The target is ribosomal RNA large subunit methyltransferase H from the Patescibacteria group, possibly just one domain of it.

Target sequence: MQKIKIITVGKMKRGPLKDLVDELRKRFGPYAKVKELVVNEHTAEILKEQDVTIMLTEEGKTMGSMTFAKTLLTWSEHGQRELTFVIAGPFGFNRDLLKHADHVLSLSPMTFPHEMAYVILLEQLYRAGTILAGKTYHY

The starting design, an 82-residue minibinder: SSIDELIEMVEEALERFRASRGEDDSEESAAAFAELLRAASNSGFADYFPNLSAEEADPDDIERFMFILLRYLELQRDREEQ

The site spans two helical stretches of the target, P16 to R27 and M116 to R127, plus loop residues around M110 and Y139. The binder meets it mainly with helix 4. All structures and binding effects here are computed, so however plausible, they remain unmeasured predictions. Changed residues always belong to the binder.

## Trial 1: Y48M, E63L, R71P

Y48 rests on target L17 and M116, E63 forms a salt bridge with target R127, and R71 lies against target R27 and Y139. Do these changes strengthen, weaken or preserve binding?

Prediction: They weaken it greatly, by this estimate. No reliable pose emerges. Proline probably disrupts helix 4, and leucine cannot keep the salt bridge.

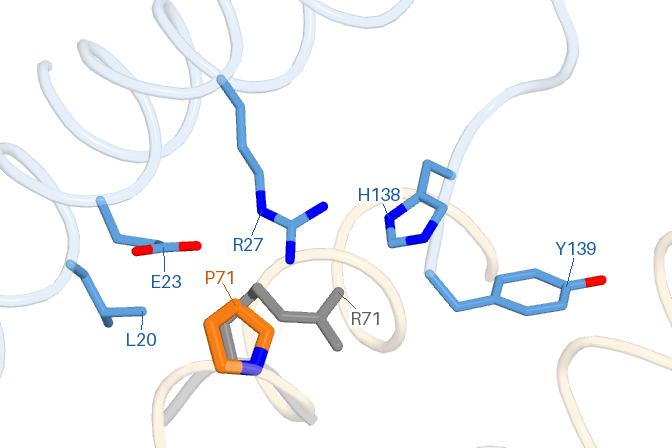
R71P overlaid on the earlier pose near target R27 and Y139, with the old side chain gray, the new one orange and target residues blue. Each close-up shows one of several predicted models, with close polar atoms joined by dashes; the discussion ignores those that don't recur across predictions.

## Trial 2: E56A, D61E, R64M

E56 has no steady partner, D61 touches target M110, and R64 meets target Q124 and pairs with E123. Good or bad for binding?

Prediction: Good. All three carry forward into the best design so far.

A56 stays off the target. The longer E61 hydrogen-bonds to target S108 and touches P109, while M64 lies against target I120, E123 and Q124. Methionine may suit this partly greasy patch, though the credit is shared. Binder E11 and D60 also gain hydrogen bonds.

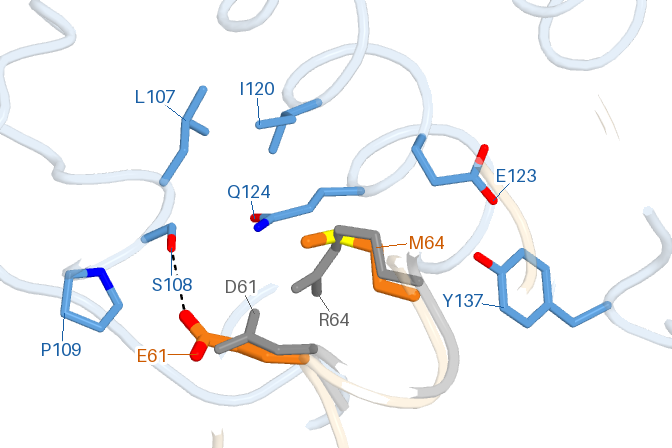
R64M and D61E with target S108, P109, I120, E123 and Q124.

## Trial 3: E11Q, D60S

E11 hydrogen-bonds to target Y139. D60 hydrogen-bonds to target S65 and pairs with R127. If we make these changes, do we lose affinity?

Prediction: Yes, affinity falls. Neither new residue finds a steady partner, suggesting that at least one acid helps hold this pose.

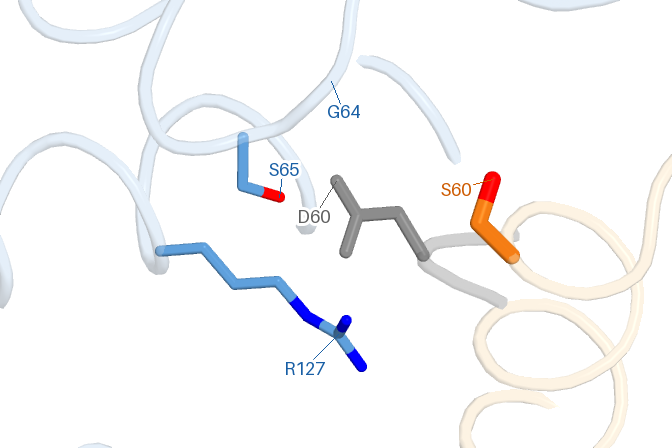
D60S with target G64, S65 and R127.

## Trial 4: Y48N, L75K

Y48 covers target L17 and M116, and L75 touches target D19 and L20. Is binding likely to be stronger, weaker or unchanged?

Prediction: Weaker. K75 gains a salt bridge with target E23, but N48 has no steady contact. The binder shifts, and its E11 and L14 leave target Y139, which may outweigh the new charge pair.

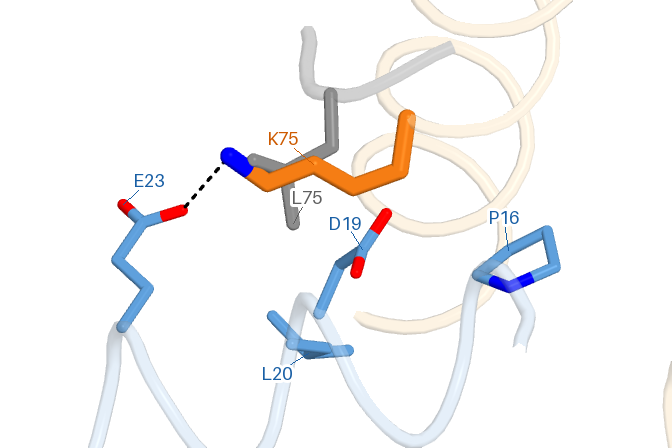
L75K with target P16, D19, L20 and E23.

## Trial 5: R21K, L70G

R21 sits near the like charge of target R127, and L70 leans on target Y139. Good or bad for binding?

Prediction: Very bad. The binder has no dependable placement. Lysine keeps the charge clash, while glycine removes a packing side chain and probably loosens the helix.

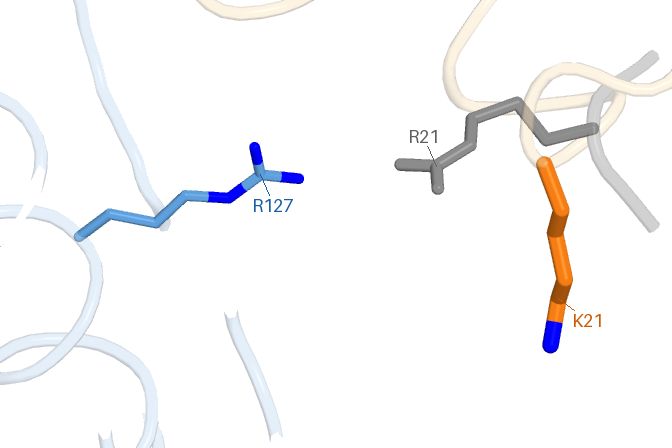
R21K overlaid on the earlier pose beside target R127.

## Trial 6: D47N, Y48E, L75Y

D47 grazes target P113, Y48 contacts target L17 and M116, and L75 meets target D19 and L20. Do these changes cost affinity?

Prediction: Yes, a great deal. Tyrosine may be too bulky at 75, but without a trustworthy pose the cause stays open.

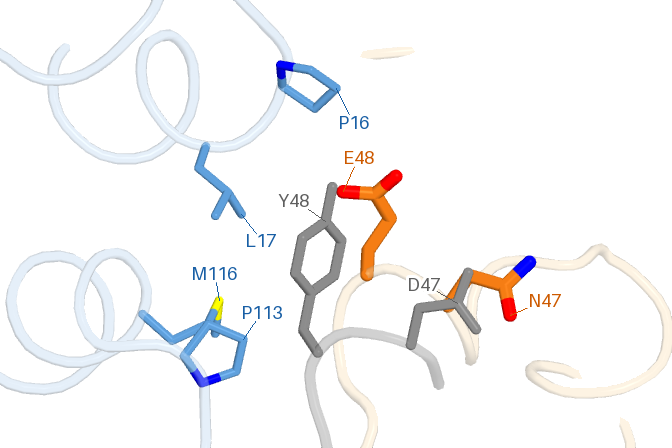
Y48E and D47N overlaid on the earlier pose near target L17, P113 and M116.

## Trial 7: Y48E, D60E, R71I

Y48 touches target L17 and M116, and D60 holds target S65 and R127. R71 now lies along target L24, Y126 and Y139, pairs with E123 and hydrogen-bonds to the H138 backbone. Will binding strengthen, weaken or hold?

Prediction: It weakens sharply, with no convincing pose. One likely factor is that isoleucine cannot make arginine's polar links.

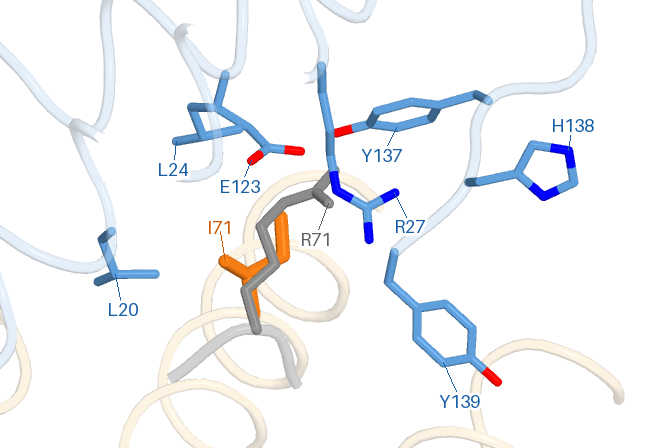
R71I overlaid on the earlier pose near target L24, E123 and H138.

## Trial 8: F67H, R71H, R79F

F67 sits against target Y137, H138 and Y139. R71 and R79 form salt bridges with target E123 and D19, respectively. Good or bad for binding?

Prediction: Bad. H67 only brushes target E123 and R127. H71 hydrogen-bonds to target R27 and E123, and F79 rests on target D19. Losing aromatic packing and both arginine salt bridges probably outweighs these contacts.

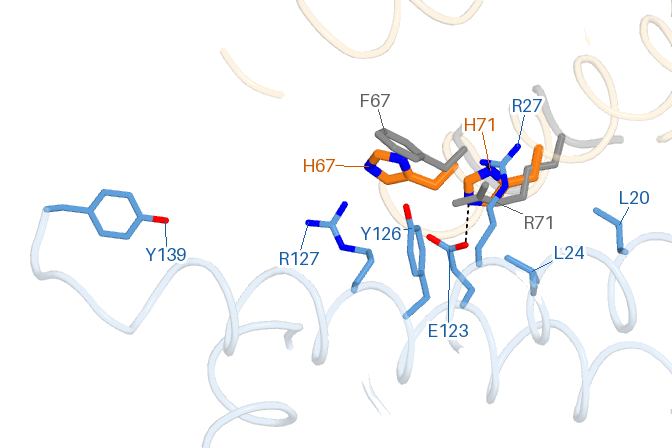
R71H and F67H with target R27, E123, R127 and Y139.

## Trial 9: A56D, I68Y, R79K

A56 has no steady contact, I68 fits against target V119 and E123, and R79 pairs with target D19. Do we lose affinity here?

Prediction: Yes, it falls steeply. D56 makes no lasting contact, and K79 hardly reaches target D19. Y68 spreads onto target M116 and I120, but the binder shifts, pulling its E11 and L14 off target Y139. The ring may be too large for this central position.

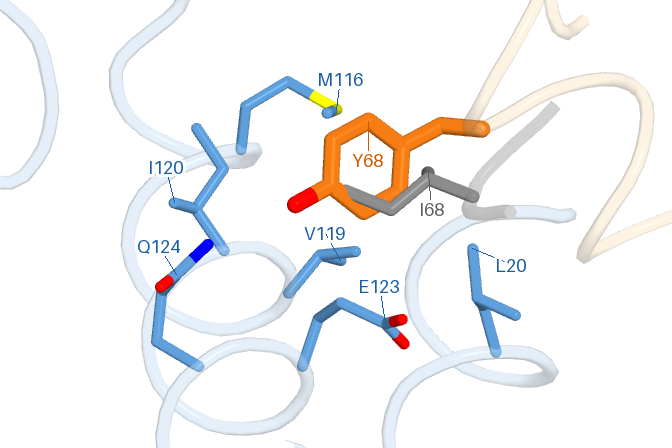
I68Y with target M116, V119, I120 and E123.

## Trial 10: N51L, D60L, F65I

N51 skims target M110 and T111, D60 bonds to target S65 and R127, and F65 covers target M110 and I120. Should we expect stronger, weaker or similar binding?

Prediction: Much weaker. The pose becomes uncertain. Leucine cannot replace the acid's bonds, and isoleucine may underfill the space left by phenylalanine.

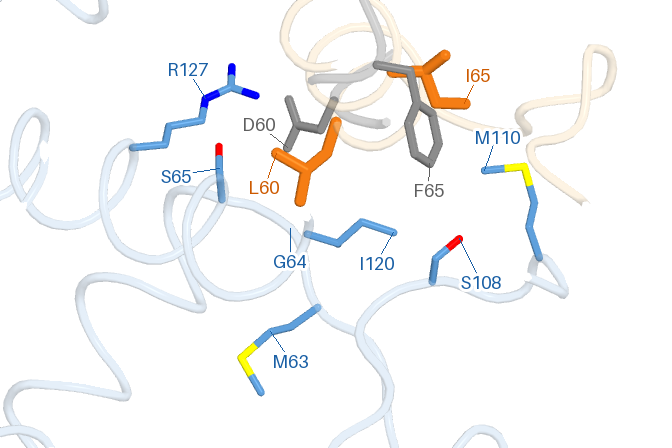
D60L and F65I overlaid on the earlier pose near target S65, M110, I120 and R127.

## Trial 11: E11D, N51D, F65H

E11 hydrogen-bonds to target Y139, N51 lightly touches target M110 and T111, and F65 meets target M110 and I120. Good or bad for binding?

Prediction: Very bad. No credible pose results. Histidine keeps a ring at 65, but a polar one that probably suits these greasy partners poorly.

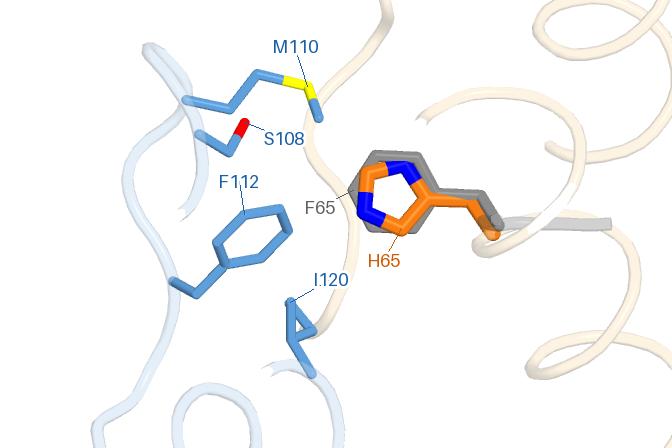
F65H with target M110, F112 and I120.

## Trial 12: R21I, R71W, E74S

R21 is near target R127, R71 links target E123 and H138, and E74 touches target Y139. Does affinity drop with these changes?

Prediction: Yes, sharply, and the placement is unreliable. Removing a charge clash at 21 is not enough, perhaps because tryptophan at 71 adds bulk and gives up the salt bridge.

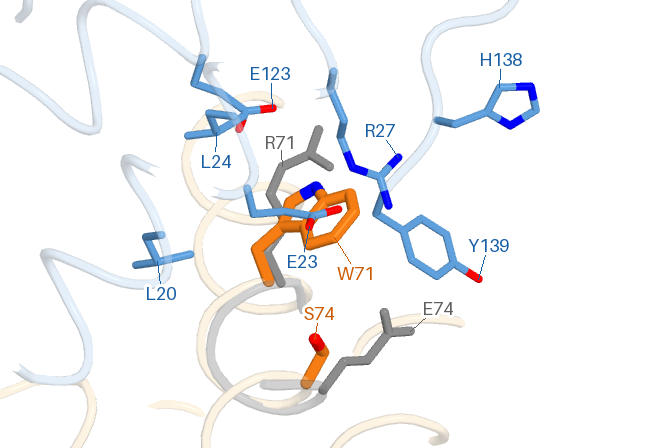
R71W and E74S overlaid on the earlier pose near target R27, E123 and Y139.

## Trial 13: L52T, E61D

L52 touches target M110, while E61 hydrogen-bonds to target S108 and contacts P109. Do these changes strengthen, weaken or preserve binding?

Prediction: They roughly preserve it, and the best design so far stays unchanged. T52 still touches target M110 and adds a hydrogen bond to the T111 backbone. D61 keeps the bond to target S108, so either acid seems workable.

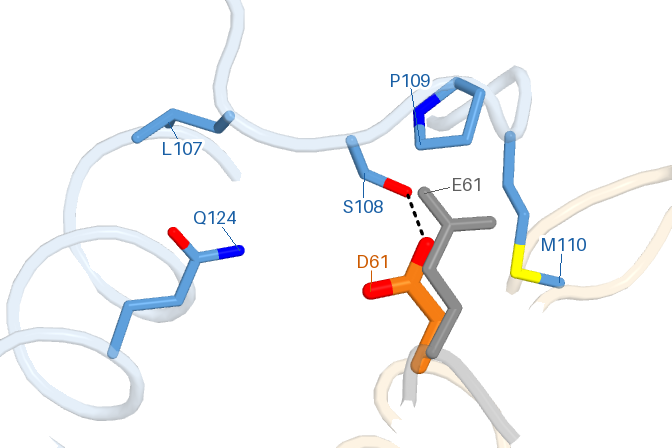
E61D with target S108, P109 and M110.

## Trial 14: D60H, R79N

D60 bonds to target S65 and R127, and R79 pairs with target D19. Good or bad for binding?

Prediction: Very bad. The model cannot place the binder with confidence, plausibly because two salt bridges go at once.

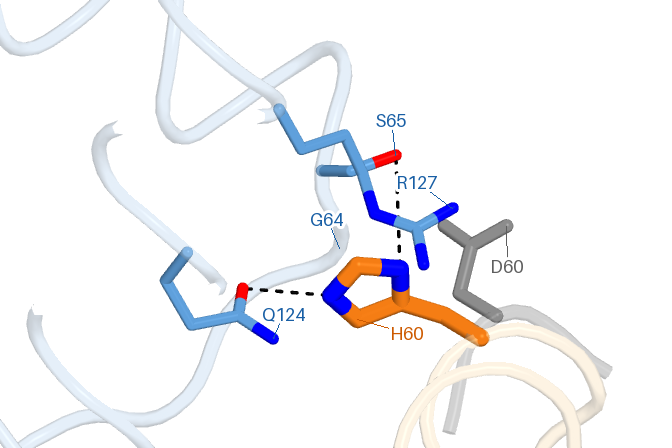
D60H with target S65, Q124 and R127.

## Trial 15: F65V, F67I, I68Y

F65 contacts target M110 and I120, F67 the target's Y137 to Y139 loop, and I68 target V119 and E123. If we change all three, do we lose affinity?

Prediction: Yes, heavily, with no reliable pose. All three remain largely hydrophobic, which suggests that shape matters too.

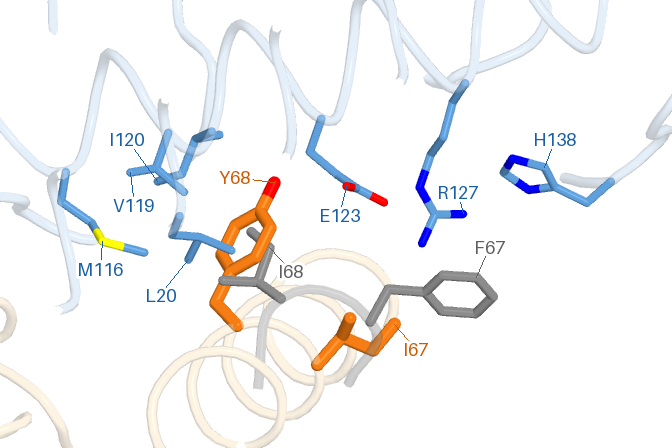
I68Y and F67I with target V119, E123 and H138.

## Trial 16: P50F, E63H

P50 just reaches target T111, and E63 pairs with target R127. Does binding come out stronger, weaker or the same?

Prediction: Far weaker. F50 finds no steady partner, H63 trades the salt bridge for a hydrogen bond, and binder E11 loses target Y139. The missing charge or an altered loop could be responsible.

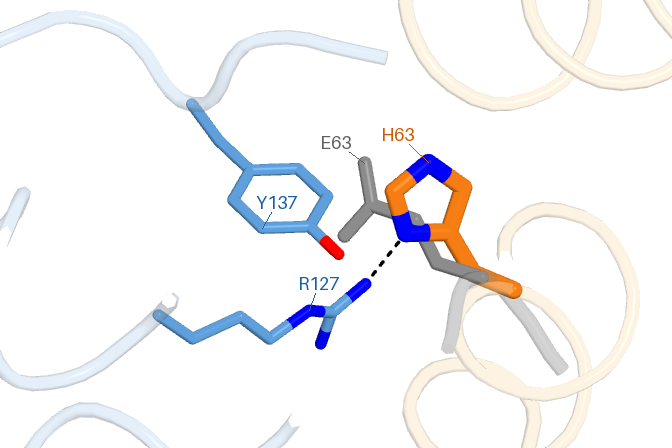
E63H with target R127 and Y137.

## Trial 17: E11S, L14A, M64Y

E11 and L14 both touch target Y139, and M64 lies against target I120, E123 and Q124. Good or bad for binding?

Prediction: Very bad. The pose is unresolved. The smaller side chains probably fall short of target Y139, and tyrosine may crowd position 64.

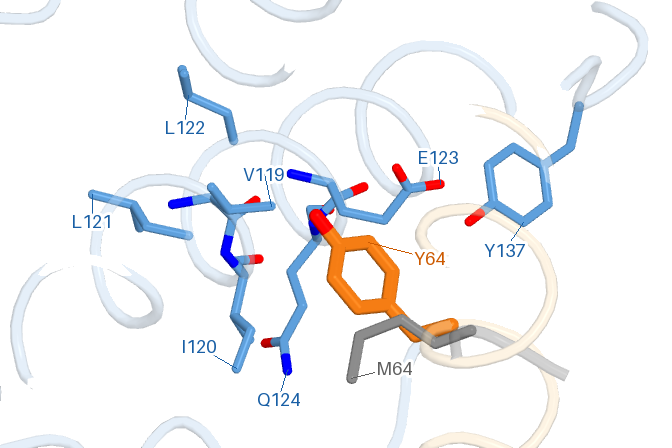
M64Y overlaid on the earlier pose near target I120, E123 and Q124.

## Trial 18: Y48E, L75V

Y48 rests on target L17 and M116, and L75 on target D19 and L20. Do these changes cost affinity?

Prediction: No, we gain it. Both carry forward into the best design so far.

E48 keeps contact with target L17, and V75 touches target D19 and E23. Binder F45 now reaches target M116, F49 reaches P113 and E55 reaches M110, although binder D60 loses its bonds to target S65. Smaller side chains may let the neighbors settle closer. Y48E also appeared in two much weaker variants, so its effect cannot be separated from that of its companions.

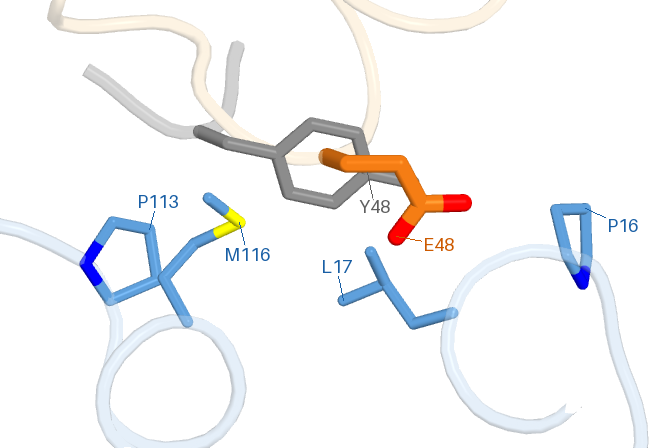
Y48E with target P16, L17, P113 and M116.

## Trial 19: R71I, R79K

R71 lies across target L24, R27 and Y126, pairs with E123 and bonds to the H138 backbone. R79 pairs with target D19. Will binding strengthen, weaken or hold?

Prediction: It weakens greatly. K79 keeps its salt bridge. I71 touches target L20, E23 and R27 but loses arginine's polar links, the likelier cause. Binder F45 and F49 also lose contacts.

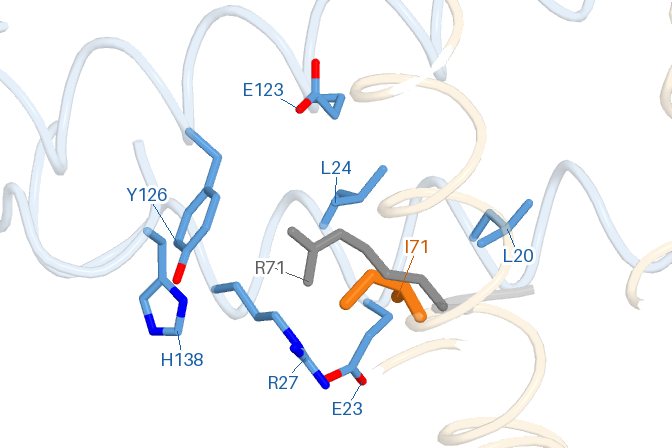
R71I with target L20, E23, R27, E123 and H138.

## What this target wants

The overall best comes from trial 18 and carries Y48E, E56A, D61E, R64M and L75V. It is predicted to bind far better than the start, with a confidently modelled interface.

Final sequence: SSIDELIEMVEEALERFRASRGEDDSEESAAAFAELLRAASNSGFADEFPNLSAEAADPDEIEMFMFILLRYLEVQRDREEQ

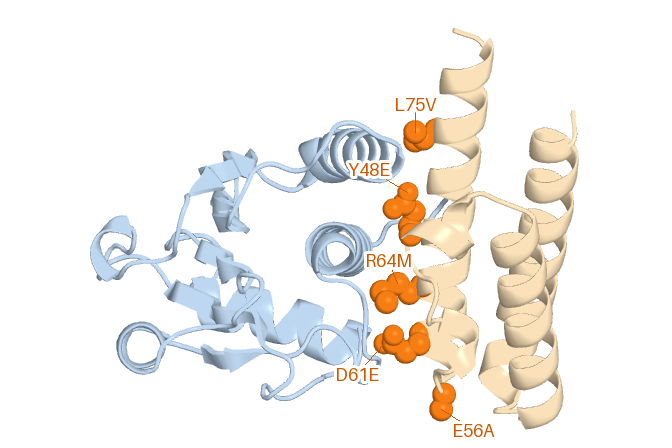
The final complex, with the target pale blue, the binder pale orange and side chains that differ from the start as orange spheres.

Every trial combines changes, so lessons about single positions are inferences. The predictions favor a well-fitted hydrophobic face on helix 4: binder M64, F65 and I68 over target M110, V119 and I120, and binder Y72 against target P16 and L20. Binder F45 and F49 extend that face over target M116. Binder F67 supplies an aromatic ring against the target's terminal loop, where E11, L14 and L70 join it around target Y139.

Around this core, the predictions favor long, positive arginines at binder 71 and 79, facing target E123 and D19. They favor acids at binder 61, 63 and 74, facing target S108, R127 and R27. Glutamate at 48 works alongside a compact valine at 75. Every variant replacing binder D60 fares worse, though its bonds to target S65 prove dispensable.

The predictions argue against proline or glycine in helix 4, tyrosine at 64 or 68, smaller or polar residues at 65 and 67, and replacing R71, even though it sits near the like charge of target R27.